# Substitutions in a nanobody against an ACT domain-containing protein

The target was an ACT domain-containing protein from Actinomycetes.

Target sequence: MAGETDLRVLVASMSPEAVPGHWFFGTIEPGTMVDAVATVLEPEGLSVVVGRSEADRLGFDTTHAYRWITLRVHSSLDAVGLTAAVAAALTENGISCNVMAGAFHDHLFVPAARLEDALVALKQLSARDRA

Starting nanobody, numbered sequentially along the chain: QVQLQESGGGLVQPGGSLRLSCAASGDTGRILLMGWYRQAPGHQRELVAVKNSGGSPTYTESVKGRFTISRDNARKMVYLQMNSLKPEDTAVYYCNADIFSDNDETVYLGDYWGQGTQVTVSS

Structure prediction before any mutation:
Amino acid sequence: MAGETDLRVLVASMSPEAVPGHWFFGTIEPGTMVDAVATVLEPEGLSVVVGRSEADRLGFDTTHAYRWITLRVHSSLDAVGLTAAVAAALTENGISCNVMAGAFHDHLFVPAARLEDALVALKQLSARDRA
Amino acid sequence: QVQLQESGGGLVQPGGSLRLSCAASGDTGRILLMGWYRQAPGHQRELVAVKNSGGSPTYTESVKGRFTISRDNARKMVYLQMNSLKPEDTAVYYCNADIFSDNDETVYLGDYWGQGTQVTVSS
């Protein structure tokens, strides 16, 4: 099933959901065994997003936890504007946002203390653009 | 299974007031967000107000200063006090809740909607 590409439909139906757990960003040597939900290879090493137990095992600083929001709408990688609209809404509310595109869904990592504010902002954005 | 039941809609003259109520019942878990949406004939459903269990509410711009959302977390109720009503506030008003598990995992159980209650503001 191809994902949705119409921005108005995407925003109106994005259906943000908080994924359980606290998540942490860090960098490890490429080839290190890791149970990560996201990775990206950078010049500095392999950047990863991991849960608390894996962060502890890897020696990451865990003083700044993130919560994971998935946008349940199926979005196409060819879609334009959803990430920008989401980022703008969170910025207007002073919320740091780390966006990742999956093959089917967009994903956001926000500071754990801001989860509820982020969900409110996203639900307000979604309601404004419902066609 | 979770059920949301709205009440308090009706017919009112411009400048009047109404108070909407919504009760959540069933296996509700933890209710993170409760809010009110409205849909006028020929329009899309729009957010009116939303409130988490302890944080500040958020309102759509057209109702700021006139509408007040509040929650009774123990009774699993959300209210919308609507003052200074205008004909453009005429709509079906829907209660909405995001329900999560009671445990530390914050497992999303779904969002739920009431059946809607009609608010009509006419001279």

Every structure and effect described here was computed, and none comes from a binding measurement.

## L33D

The first substitution put aspartate in place of L33 in CDR1. The leucine had no dependable contacts, because the starting nanobody could not be placed on the target with confidence. The mutant was less likely to bind, by the model. Its position was also uncertain, leaving the decline unexplained, and the starting design remained the parent sequence.

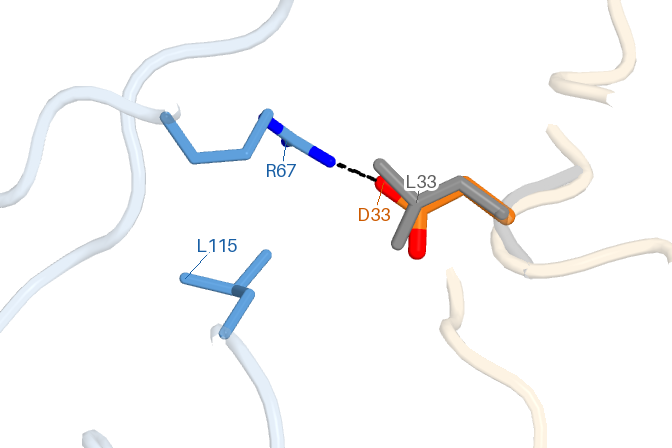
L33D near target R67 and L115, with the old binder laid onto the new pose, the old side chain gray, the new one orange and target residues blue. Only one of the repeated predictions is pictured each time, with dashes for its possible hydrogen bonds; the text goes by what most predictions agree on, which may be fewer bonds.

## T28I, I99V, F100L and V107T

This mutant changed T28 in CDR1 and three CDR3 residues, none with known partners. It was predicted to bind more weakly and was dropped. No reliable binding mode emerged to show which substitution mattered.

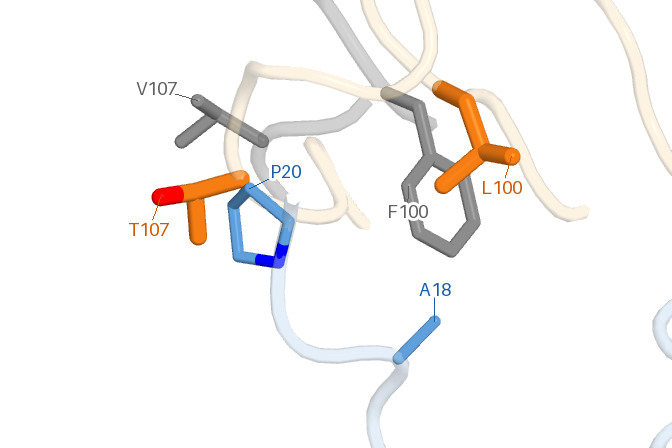
V107T and F100L with target A18 and P20.

## Y108W

Y108 in CDR3, also without established contacts, became tryptophan. The model rated binding less likely. The larger ring left the placement unresolved, and tyrosine stayed.

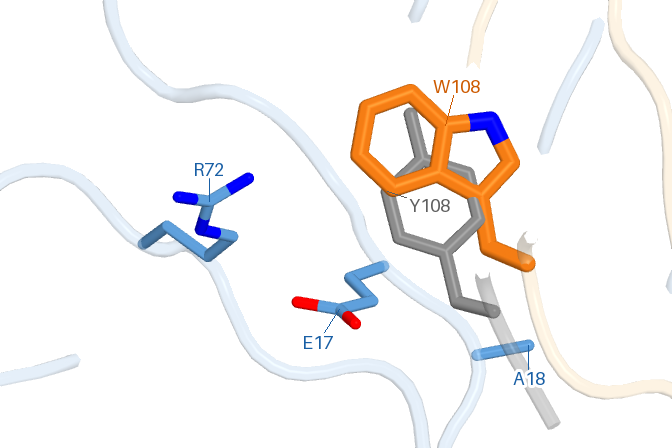
Y108W with target E17, A18 and R72.

## L33F, T106S, V107G and Y108D

A ring at CDR1 position 33 accompanied three smaller side chains in CDR3, all at sites with no assigned contacts. Predicted binding weakened. With no trustworthy complex to suggest a cause, the parent sequence was retained.

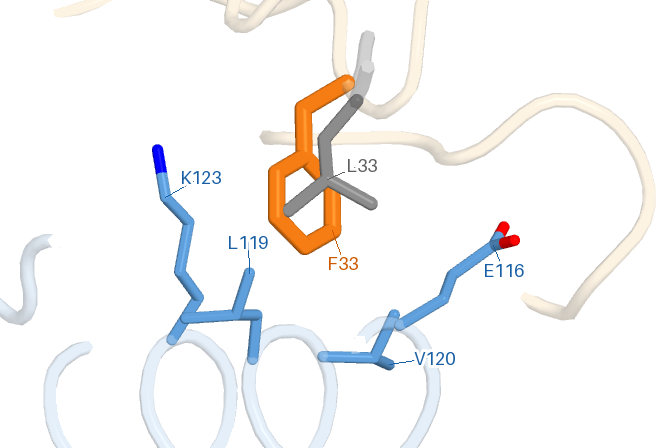
L33F with target E116, L119, V120 and K123.

## L33D, V50T, Y59G and T106P

Aspartate returned at position 33, alongside two CDR2 substitutions and a proline in CDR3. What the old residues touched was unknown. This mutant was less likely to bind, by the model, and was discarded. Its orientation was too uncertain to explain why.

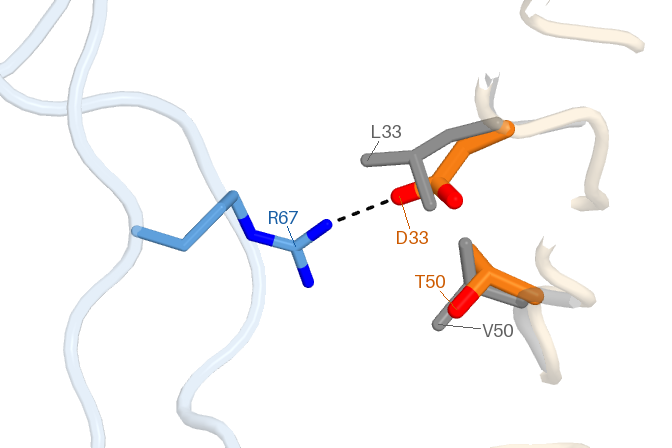
L33D and V50T with target R67, the old binder laid onto the new pose.

## N52Y

Tyrosine replaced N52, a small polar CDR2 residue with no identified partner. The prediction was for weaker binding. The nanobody still found no settled position, so no contact explained the result, and asparagine was kept.

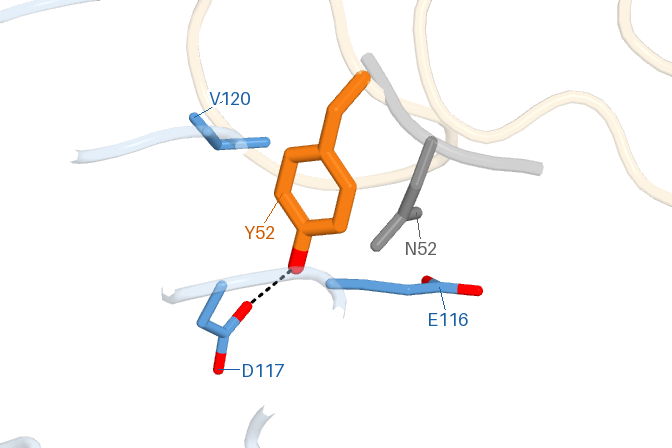
N52Y with target E116, D117 and V120.

## D98Y

D98 in CDR3, whose contacts were likewise undefined, became tyrosine. The mutant was predicted to bind far more tightly and became the parent sequence.

A defined complex now appeared, with Y98 resting against target K123. Lysine has a long hydrocarbon stem beneath its charged tip, and an aromatic ring probably covered that stem better than a short carboxylate could. Removing a charge that would be costly to bury may also have helped.

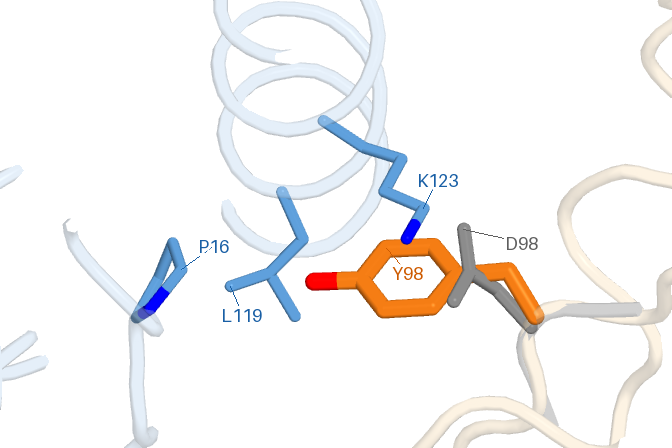
D98Y with target P16, L119 and K123, the old binder laid onto the new pose.

## R30K, L33K, D102W and D111S

In CDR1, R30 formed a salt bridge with target E116, and L33 lay against target V120 and K123. In CDR3, D102 and D111 paired with target R67 and K123, respectively. Replacing all four made binding far less likely, by the model.

The defined complex disappeared, and the mutant was dropped. Losing the acidic partners while putting lysine on a hydrophobic patch could explain this, though no single substitution could be blamed.

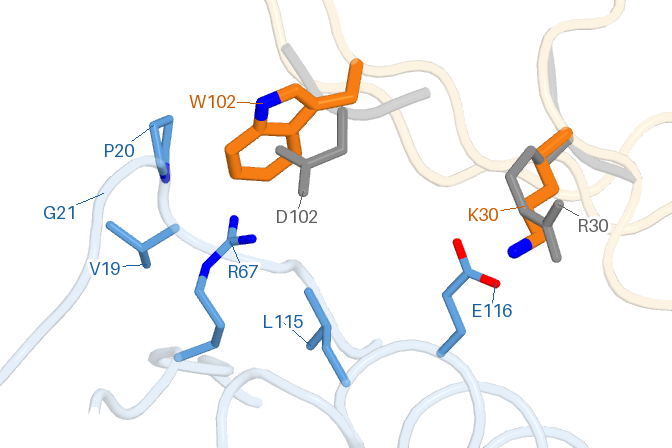
D102W and R30K near target V19, P20, R67, L115 and E116, the mutant laid onto the earlier design's pose.

## N96Q

N96 in CDR3 made no consistent contact with the target. Lengthening it to glutamine left predicted binding essentially unchanged. Q96 only grazed target K123, apparently too lightly to matter, and the parent sequence kept asparagine.

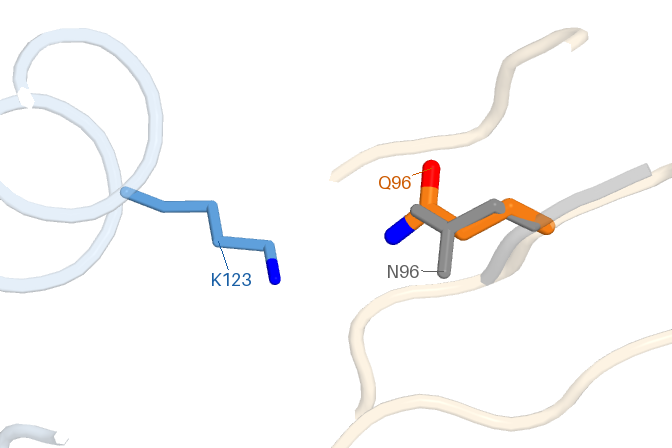
N96Q with target K123.

## T58Y, V107S, Y108R and L109T

T58 in CDR2 brushed target Q124. In CDR3, V107 sat against target A18 and P20, Y108 had no lasting contact, and L109 leaned on target L119. The mutant was predicted to bind more tightly, and all four substitutions entered the parent sequence.

Y58 lay against target R128, while R108 just reached target E17. S107 preserved the valine's packing and added a hydrogen bond to target R67. T109 stayed against target L119 and hydrogen-bonded to the target's P16 backbone and E17, also engaging E17 through its own backbone. Nearby, binder F100 gained contact with target A18.

The small hydroxyl side chains plausibly suited this partly polar surface by adding hydrogen bonds without sacrificing packing, but their contribution could not be separated from the others.

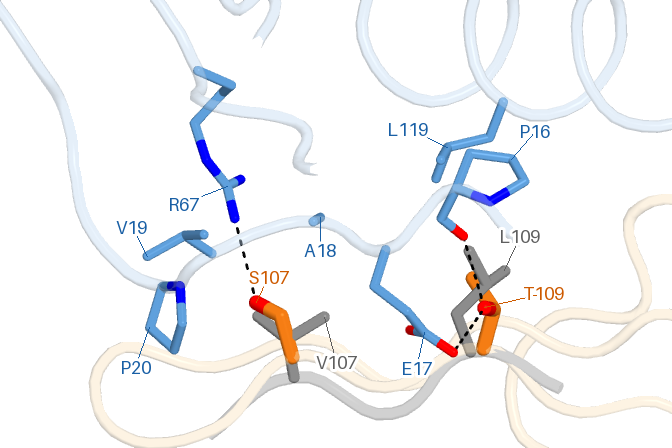
V107S and L109T with target P16, E17, A18, P20, R67 and L119.

## L33F, V50I, Y58R and D102R

Before these substitutions, L33 contacted target V120, K123 and Q124, and V50 in CDR2 skimmed target Q124. Y58 rested on target R128, and D102 paired with target R67. Predicted binding became far weaker, so the parent sequence stood.

F33 kept the leucine's partners and I50 grazed target K123 and A127, but R58 brought positive charge close to target R128, and R102 lost the salt bridge. The nanobody shifted. Its Y98 gained contacts with target P16 and its D104 with target R67, while its L32 left target L119 and its F100 and S107 left target A18. Placing arginines where the target already offered arginines was a likely, though unisolated, cause.

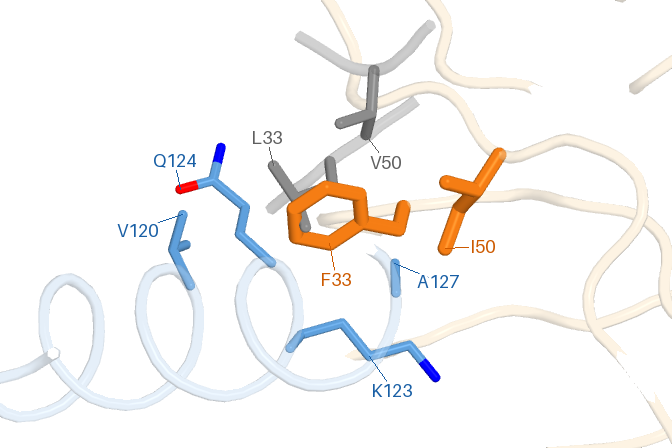
L33F and V50I with target V120, K123, Q124 and A127.

## T28S, P57A, Y98W and S107D

T28 in CDR1 and P57 in CDR2 had no persistent contacts. Y98 lay against target L119 and K123, while S107 touched target A18 and P20 and hydrogen-bonded to target R67. The model judged this mutant far less likely to bind, and it was set aside.

It could no longer be placed reliably. Tryptophan may have been too bulky, or aspartate too costly to bury despite the nearby arginine, but neither was tested alone.

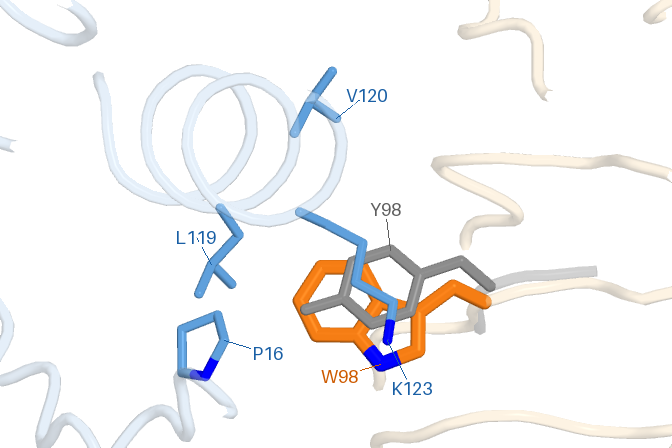
Y98W with target P16, L119, V120 and K123.

## V50H

Histidine replaced V50, which made only glancing contact with target Q124. Tighter binding was predicted, and this mutant became the parent sequence. H50 packed against target Q124, while binder L33 lost its contact with that residue. A polar side chain may have suited the glutamine's surroundings better than valine did.

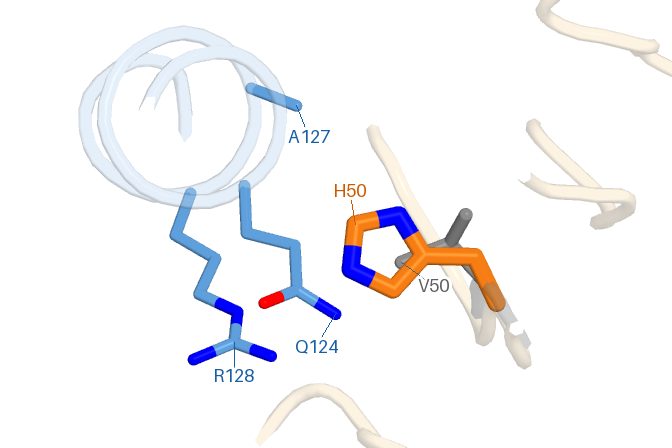
V50H with target Q124, A127 and R128.

## Y98I

Y98, lying against target K123, was exchanged for isoleucine. The mutant was predicted to bind far more weakly, and tyrosine was retained.

I98 hardly reached target K123. Binder L33 and D111 also lost their hold on that lysine, and binder L32 parted from target L119. Hydrophobicity alone seemed insufficient: tyrosine's flat shape and reach probably supported the neighboring contacts as well as its own.

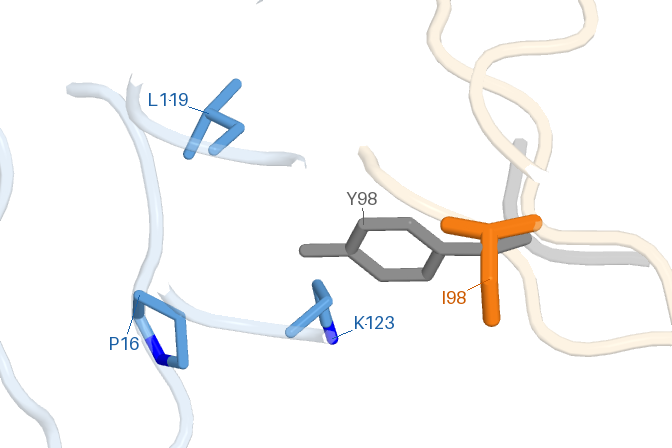
Y98I with target P16, L119 and K123.

## H50S

H50, packed against target Q124, was shortened to serine. Predicted binding stayed about the same, and the parent sequence kept histidine.

S50 made only faint contact with target Q124. Binder L33 regained that partner but lost target V120 and K123. Since serine did about as well, histidine's advantage over valine may have owed more to polarity than to packing.

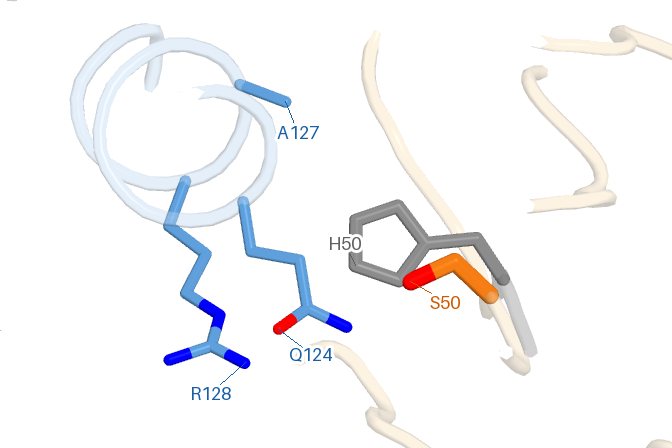
H50S with target Q124, A127 and R128.

## L32F

L32 in CDR1 nestled against target E116, L119 and V120. With phenylalanine there, the nanobody was far less likely to bind, by the model. No dependable complex remained, suggesting that the rigid ring did not fit this helical surface as leucine had. The substitution was dropped.

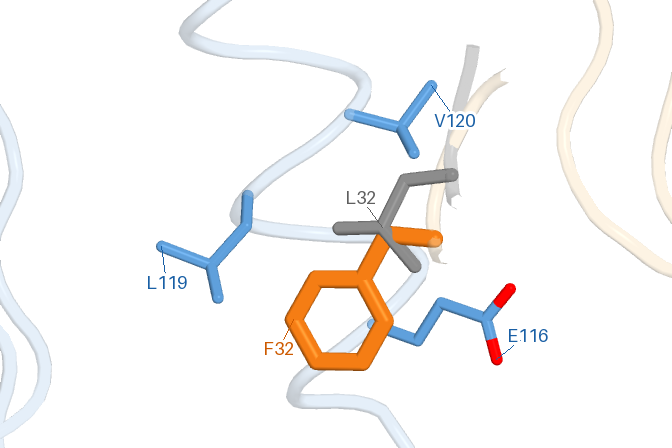
L32F with target E116, L119 and V120.

## D104E

D104 in CDR3 lightly touched target P20. Extending it to glutamate made no appreciable difference to predicted binding. E104 kept the same charge and marginal contact, consistent with a peripheral position, and aspartate stayed.

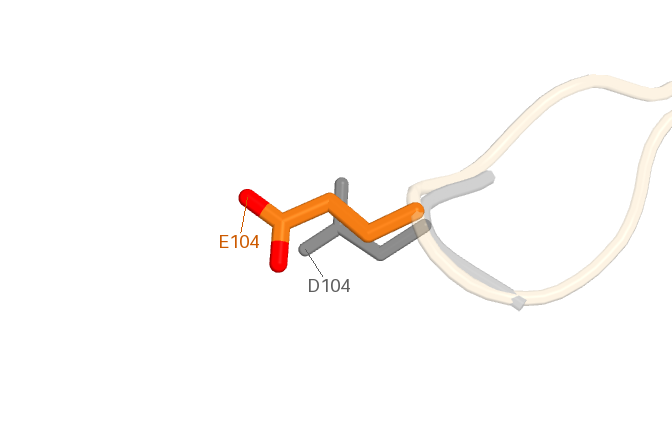
D104E, with no target residue close enough to be drawn.

## The final design

The best design overall was the V50H mutant, which also carried T58Y, D98Y, V107S, Y108R and L109T. It was predicted to bind far more tightly than the starting nanobody, with moderate confidence in the modelled interface.

Final sequence: QVQLQESGGGLVQPGGSLRLSCAASGDTGRILLMGWYRQAPGHQRELVAHKNSGGSPYYTESVKGRFTISRDNARKMVYLQMNSLKPEDTAVYYCNAYIFSDNDETSRTGDYWGQGTQVTVSS

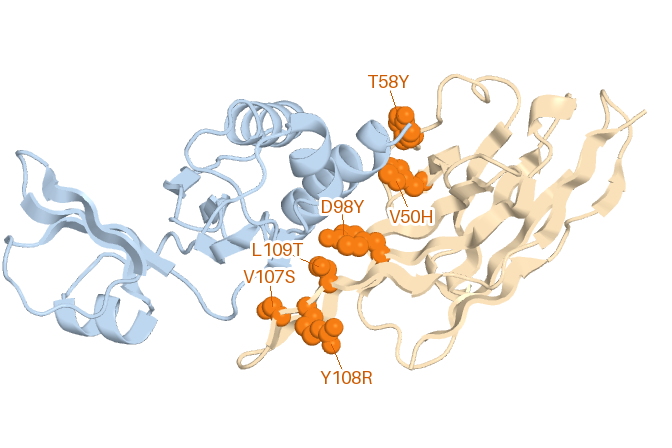
The whole final complex, with the target pale blue, the binder pale orange and side chains that differ from the start as orange spheres.

## What the target wants from a binder

The predictions favored close packing along the target's helical surface from L115 to R128. The clearest preference was for tyrosine at binder position 98, against target K123. Around it, binder L32 covered target E116, L119 and V120, binder L33 met target V120 and K123, and binder F100 bridged target A18 to L115, E116 and L119. Farther along, framework L47 contacted target A127 and R128, and binder Y58 rested on that arginine. Histidine or serine suited binder position 50, beside target Q124.

The favored designs also matched charges, pairing binder R30 with target E116, binder D102 with target R67, and binder D111 with target K123. Small hydroxyl residues at binder positions 107 and 109 hydrogen-bonded to target R67 and to target P16 and E17, respectively. Support for these features came from modelled contacts and combined substitutions, so their individual value remained uncertain.

The predictions argued most directly against phenylalanine at binder position 32 and isoleucine or aspartate at 98. Less directly, they disfavored charge at 33, tryptophan at 98, removal of the salt-bridging aspartates, and positive side chains facing target R67 or R128. Conservative lengthening at binder positions 96 and 104 offered no predicted gain.